Side-chain swaps in a nanobody against an Hpt domain-containing protein

The target is an Hpt domain-containing protein from Micrococcaceae: MPEEALFDPQIIHTLAANLGNKALAYRFLSDYLDLLPRRKSRIIDALGDRDPEVAMDAILSLKITSAMVGAQDAENRCRILQSLVTQGNLGTAALEATALGNSIDALAADAQQILTFHDLLSPGGG

The starting nanobody, numbered sequentially along its chain: QVQLQESGGGLVQAGGSLRLSCAKSGRTISLFIVGWFRQAPGKEREFVAAILLRLGLTNYADSVKGRFTILRDKGMNTAYLQMNSLEPEDTAVYYCAAIAEDSPDKTTFNFWGQGTQVTVSS

Predicted complex (target, then binder):
Amino acid sequence: MPEEALFDPQIIHTLAANLGNKALAYRFLSDYLDLLPRRKSRIIDALGDRDPEVAMDAILSLKITSAMVGAQDAENRCRILQSLVTQGNLGTAALEATALGNSIDALAADAQQILTFHDLLSPGGG
Amino acid sequence: QVQLQESGGGLVQAGGSLRLSCAKSGRTISLFIVGWFRQAPGKEREFVAAILLRLGLTNYADSVKGRFTILRDKGMNTAYLQMNSLEPEDTAVYYCAAIAEDSPDKTTFNFWGQGTQVTVSS
Repeated sequence: MPEEALFDPQIIHTLAANLGNKALAYRFLSDYLDLLPRRKSRIIDALGDRDPEVAMDAILSLKITSAMVGAQDAENRCRILQSLVTQGNLGTAALEATALGNSIDALAADAQQILTFHDLLSPGGG
Repeated sequence: QVQLQESGGGLVQAGGSLRLSCAKSGRTISLFIVGWFRQAPGKEREFVAAILLRLGLTNYADSVKGRFTILRDKGMNTAYLQMNSLEPEDTAVYYCAAIAEDSPDKTTFNFWGQGTQVTVSS
């Protein structure tokens, strides 16, 4: 889908401006990328354990941090998962978690490109 | 092999504008980053501007911020450098450089053009 944004890189500029510190914004993105596998596993494991309270906590954690870094597709998929868990539809939620996994893989590739670009051109970077 | 060729250089008076283009040929691969560098006589080559082609994120040297703009050309899978408010200190040979998406070392510009002369007269 050519017009759907997987990641909005301009949100990192907004976050940097709001924090008054560009390095903190990029560190947040780096930490987000590093934690993606564990955040995905928390969701999958909670759904497999049929534990909606833990699943909801894991889903909201990923949703909020995805919104902060501009990962719109991941945020949207978390909203769908949140709705399914609230409805008690854990079977469908497990299927949607697979789609979220694919979105995360694409997001990680984009985030890594942004971090590599920043590190390449950073005055202190090497 | 990817080959890069600059065009659009020339002589311009101070305060003028030029647009540099970078043409890509040879192996059909996607570029990751396109950058512009310049070298004045007797000085080291210096960074001017770069763009992350897939996402459009840009970076500029402090000396050119607000005067130069790097723009993505999706049709050519390259980038332009729009240079406004040119000063005599901008006089240099300008080089287009790139990092390919499939490069094993994404921290090094592996492909370089031959350069195009930009001369800004007083």

Every structure and binding change here comes from a computer prediction, not a measurement.

Grafting K106H onto the starting design, our first parent, greatly loosens its predicted grip. Lys106, in the binder's CDR3, only grazes the target's Thr116 and Leu120, yet with histidine the model cannot place the nanobody reliably. Such light contact does not explain so large a loss.

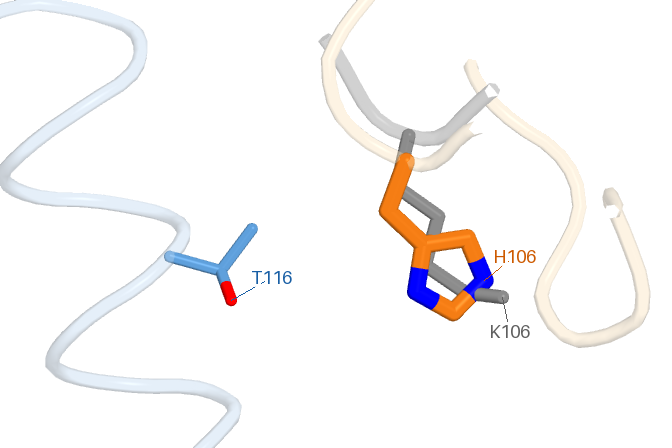
K106H beside the target's Thr116, with the old side chain gray, the new one orange and target residues blue. In every panel, a dashed line is a polar contact in that particular model; the text counts only contacts that most of the models share.

Predicted binding by F32I+T58S resembles the parent's, so we keep the parent. In CDR1, Phe32 rests against the target's Gln113 and Thr116, while isoleucine reaches only Gln113. CDR2 position 58 brushes the target's Phe117 as either threonine or serine. The binder's Leu57 also leaves the target's His13, apparently at little cost.

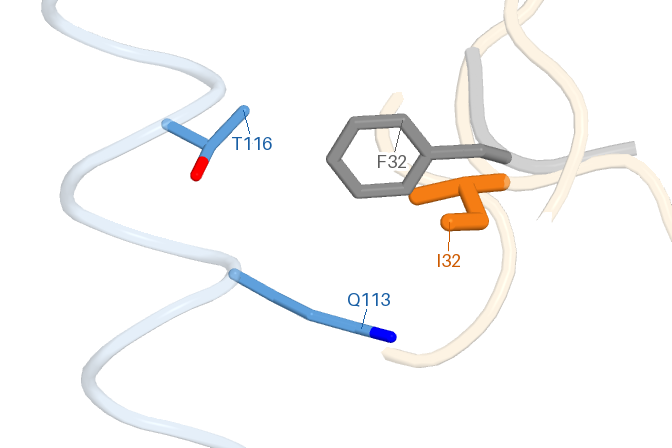
F32I with the target's Gln113 and Thr116.

All told, R54S+E101S is expected to bind about as well as the parent, which stays. CDR2's Arg54 gives up a salt bridge to the target's Asp110, and CDR3's Glu101 a hydrogen bond to the target's Gln113. The new Ser54 bonds to Gln113 instead, and the binder's Leu57 picks up the target's Ile114, perhaps compensating.

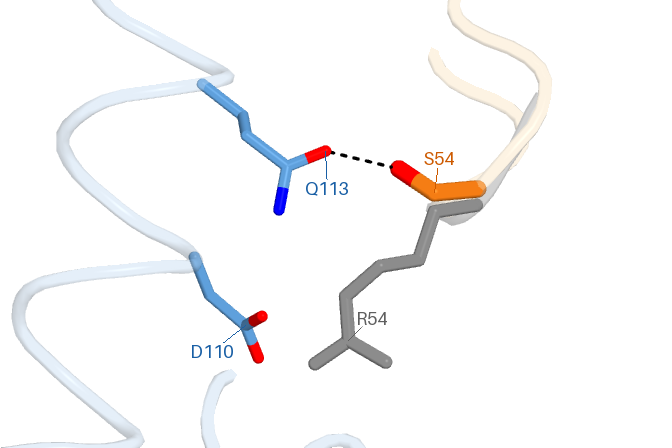
R54S with the target's Asp110 and Gln113.

The L55Y variant is predicted to lose much of its affinity. Leu55, in CDR2, lies against the target's Asp110 and Ile114, and tyrosine leaves no dependable binding arrangement. A broad, rigid ring probably fits poorly where a smaller aliphatic side chain sat.

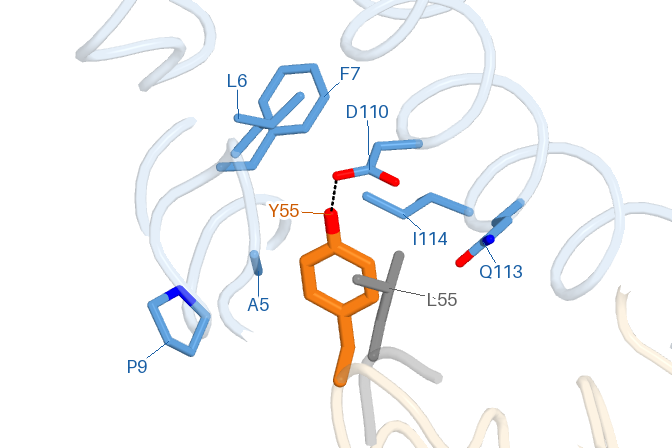
L55Y amid target residues including Ala5, Asp110 and Ile114.

Computed affinity after I33L+L55W turns out far lower. CDR1's Ile33 normally touches the target's Phe117, but this variant has no trustworthy placement. Tryptophan at 55 may repeat tyrosine's problem, though we cannot separate it from the change at 33.

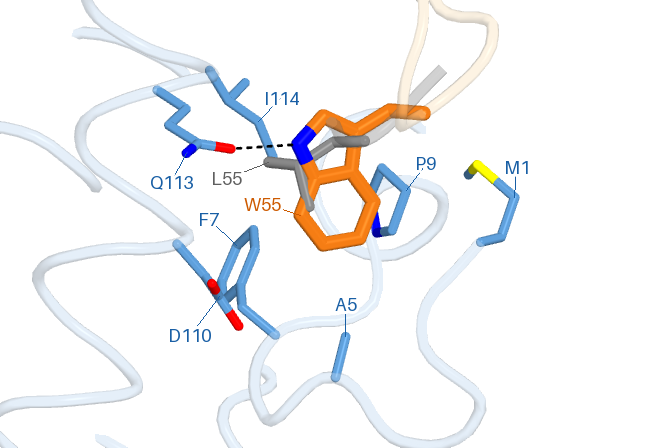
L55W amid target residues including Ala5, Asp110 and Ile114.

With L52V+N59W, modelled binding moves sharply downward. In the parent's CDR2, Leu52 nestles against the target's Gln113, Ile114 and Phe117, and Asn59 against Phe117 and Leu121. The variant cannot be positioned with confidence. Valine may leave a gap, tryptophan may crowd the helix, or both.

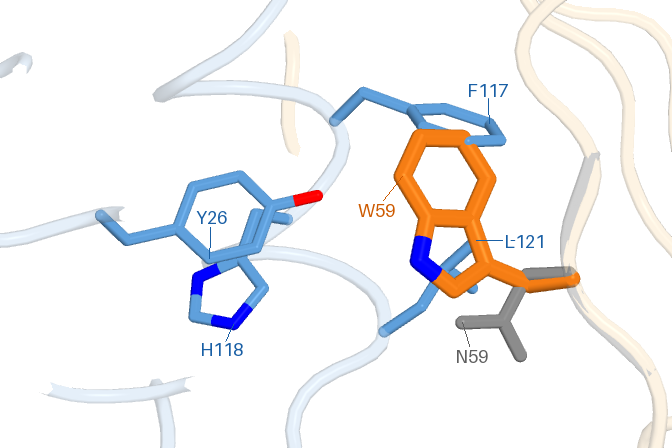
N59W, overlaid on the parent's pose, with target residues including Phe117 and Leu121.

Putting I33F into the parent severely weakens its predicted hold. Isoleucine's contact with the target's Phe117 gives way to an uncertain pose. Aromatic rings can stack well, but here there may be no room for another.

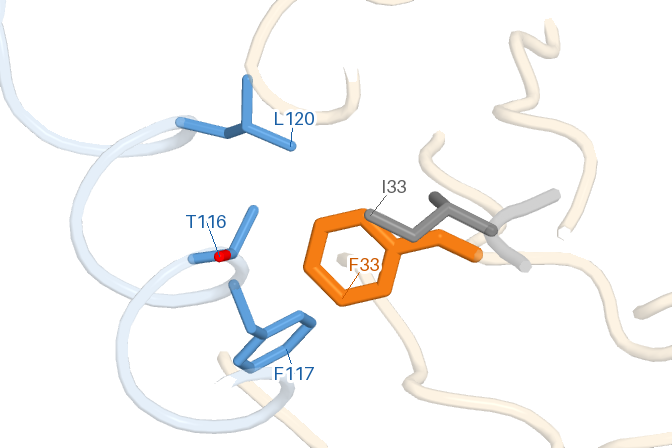
I33F with the target's Thr116, Phe117 and Leu120.

Predicted binding by L52K+N59F trails the parent's badly, and no convincing complex emerges. Lysine brings a charge to Leu52's largely nonpolar site, while phenylalanine adds bulk where Asn59 met the target's Phe117 and Leu121. Either could be responsible.

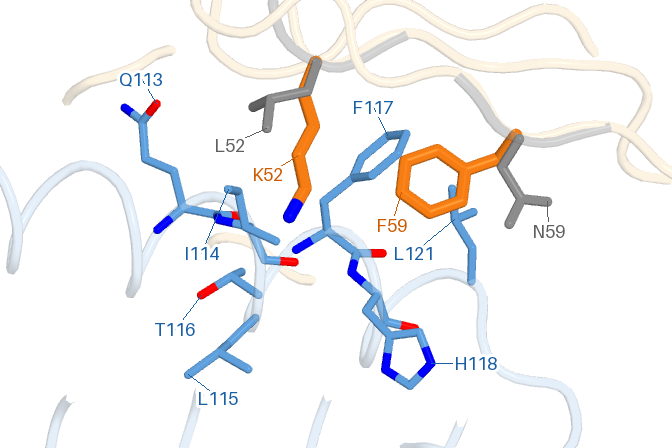
L52K+N59F, overlaid on the parent's pose, with target residues including Ile114, Phe117 and Leu121.

The I33N variant is expected to bind more weakly. Asparagine puts a polar amide where isoleucine covered the target's Phe117, and the placement becomes unreliable. Taken with the phenylalanine result, this suggests position 33 needs both nonpolar character and modest size.

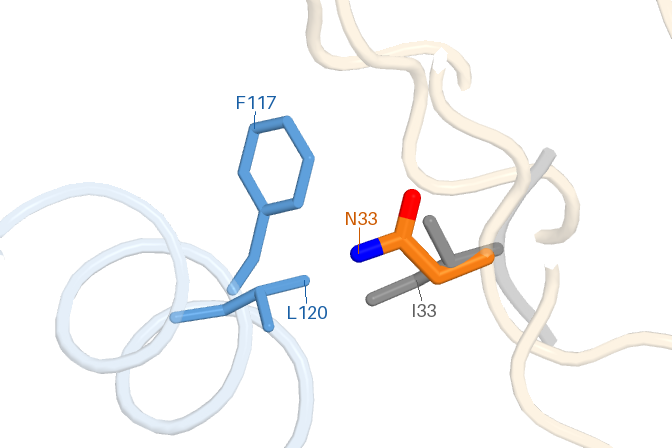
I33N with the target's Phe117 and Leu120.

F32M+T108K is predicted to gain a great deal of affinity, and becomes the parent. Met32 keeps phenylalanine's contacts with the target's Gln113 and Thr116. In CDR3, Thr108 had no consistent partner, whereas lysine just reaches the target's Leu120. The binder's Lys106 now settles against Thr116, and its Leu57 leaves His13. Flexible methionine may let the loops seat better, but neither swap can take the credit alone.

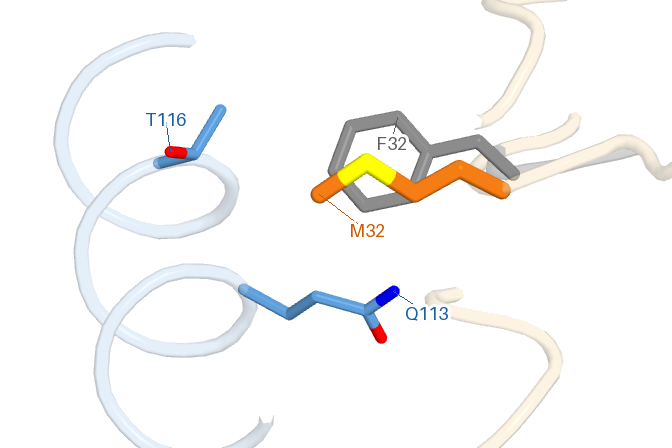
F32M with the target's Gln113 and Thr116.

Computed affinity following M32L+L52F comes out far below the new parent's. Both original residues touch the target's Gln113, and with the replacements no reliable pose remains. Branching at 32 or a ring at 52 could spoil the fit, even though both stay hydrophobic.

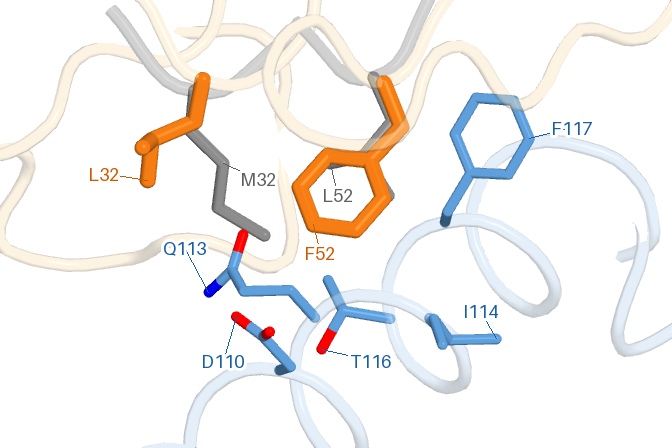
M32L+L52F with target residues including Gln113, Ile114, Thr116 and Phe117.

For L52D+F109V, predicted binding heads steeply down, with no settled complex. Aspartate would bury a charge against the target's Ile114 and Phe117, which is usually costly. Valine also shortens the CDR3 side chain that leaned on the target's Leu120, so the blame may be shared.

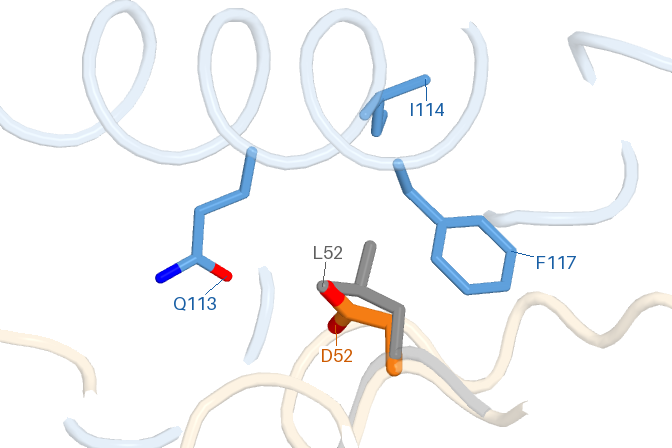
L52D, overlaid on the parent's pose, with the target's Gln113, Ile114 and Phe117.

Grafting L52I onto the parent loosens its modelled grip. Isoleucine still meets the target's Gln113, Ile114 and Phe117, but the binder's Met32 and Lys106 lose Thr116, and its Ala50 loses Leu121. Simply moving a branch seems to shift how the whole nanobody sits.

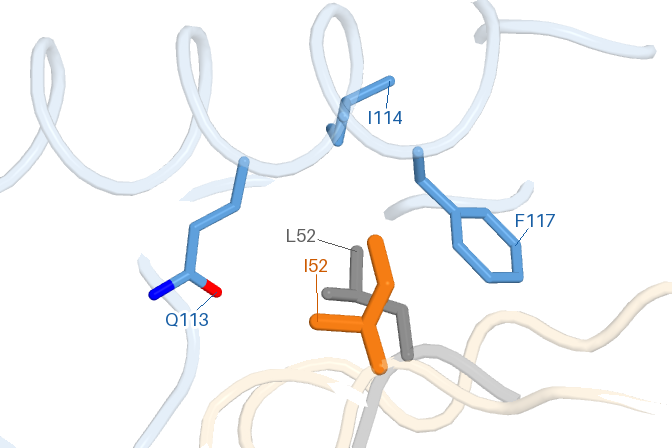
L52I with the target's Gln113, Ile114 and Phe117.

Binding by M32Y+L57M is predicted to fall short of the parent's. Methionine at CDR2 position 57 keeps leucine's contacts with the target's Ile114 and Phe117. Tyr32 retains Gln113 but not Thr116, which the binder's Lys106 also loses. That may matter, although F32I+T58S gave up position 32's contact with Thr116 without evident harm.

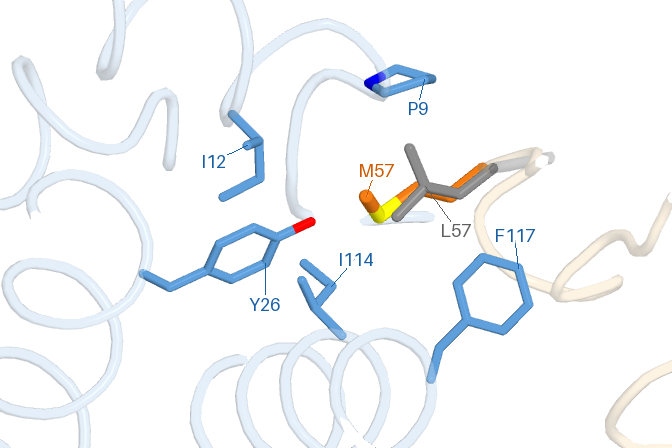
L57M amid target residues including Ile114 and Phe117.

Overall, L52T+R54T is expected to bind far more weakly, and its position on the target is unresolved. Threonine is shorter and more polar than Leu52, and cannot make Arg54's salt bridge to the target's Asp110. Since an earlier variant tolerated losing that bridge, position 52 is the likelier cause.

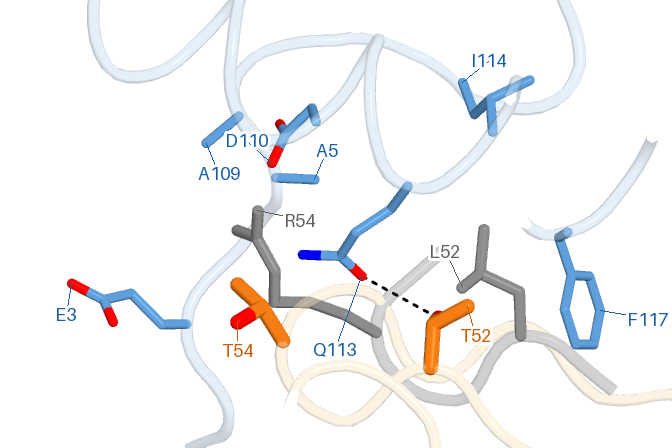
L52T+R54T with target residues including Asp110, Gln113, Ile114 and Phe117.

A50M+T58I is predicted to keep roughly the parent's affinity, and is not carried forward. CDR2's Ala50 touches the target's Phe117 and Leu121, and methionine extends that to Leu120. Position 58 still only skims Phe117. Extra contact need not bring a gain.

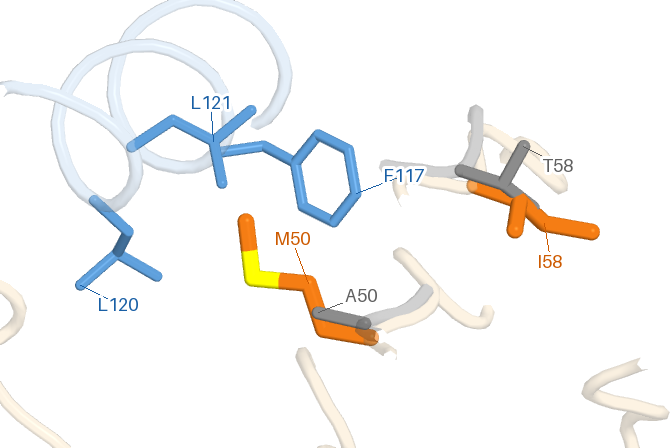
A50M+T58I with the target's Phe117, Leu120 and Leu121.

Modelled affinity after L52R turns out much lower, with no credible docking arrangement. Arginine alone replaces the leucine that fitted against the target's Gln113, Ile114 and Phe117. Its length and charge probably both disagree with this snug, largely nonpolar site.

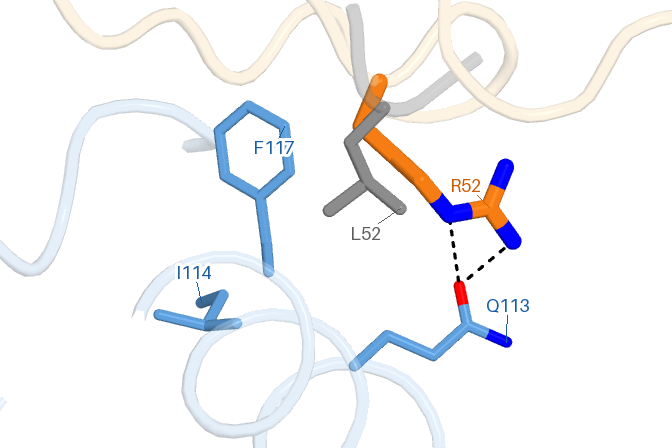
L52R with the target's Gln113, Ile114 and Phe117.

With L55I, predicted binding moves upward, and we adopt the swap. Isoleucine touches the target's Ala5, Asp110 and Ile114, just as leucine does in this parent. Next door, however, the binder's Arg54 gains a hydrogen bond to the backbone of the target's Pro2 and presses against Ala5 and Asp110. The new branching may help position that arginine, while avoiding the bulk of a ring.

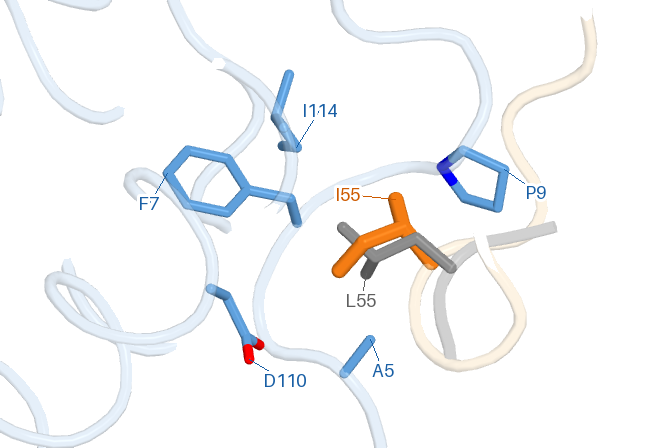
L55I amid target residues including Ala5, Asp110 and Ile114.

The best design is therefore F32M+T108K+L55I, predicted to bind far better than the starting nanobody: QVQLQESGGGLVQAGGSLRLSCAKSGRTISLMIVGWFRQAPGKEREFVAAILLRIGLTNYADSVKGRFTILRDKGMNTAYLQMNSLEPEDTAVYYCAAIAEDSPDKTKFNFWGQGTQVTVSS

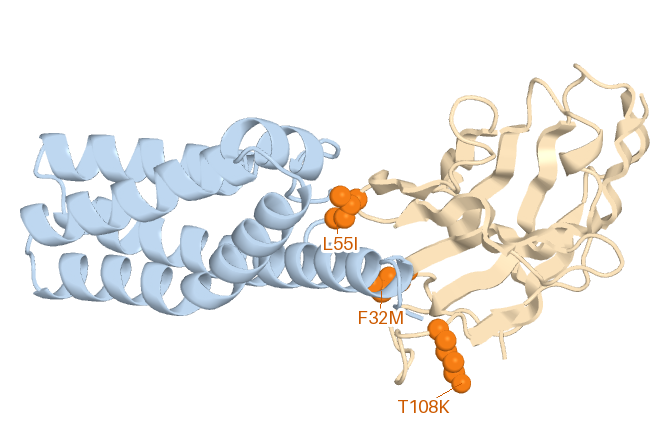
The final complex, with the target pale blue, the binder pale orange and side chains that differ from the start as orange spheres.

So what does this target want? The predictions favor closely fitted, mostly nonpolar side chains along its helical face of Ile114, Phe117, Leu120 and Leu121. On the binder, that means leucine at 52, where even isoleucine falls short, and isoleucine at 33 and 55. The binder's Ala50, Leu57 and Asn59 help cover the target's Phe117, its framework Phe47 meets Leu121, and its Ile99 and Phe109 meet Leu120.

Around that core, the predictions favor Met32 paired with Lys108, and keeping Lys106 against the target's Thr116. The binder's Arg54 forms a salt bridge to Asp110 and bonds to the backbone of Pro2 and Glu4, though a variant with serine there held its own. Positions 50 and 58 appear forgiving.

What the predictions argue against is charge at binder position 52, an aromatic ring at 33 or 55, a polar amide at 33 and histidine at 106. Rings at 59 also look risky, although they appeared only alongside changes at 52.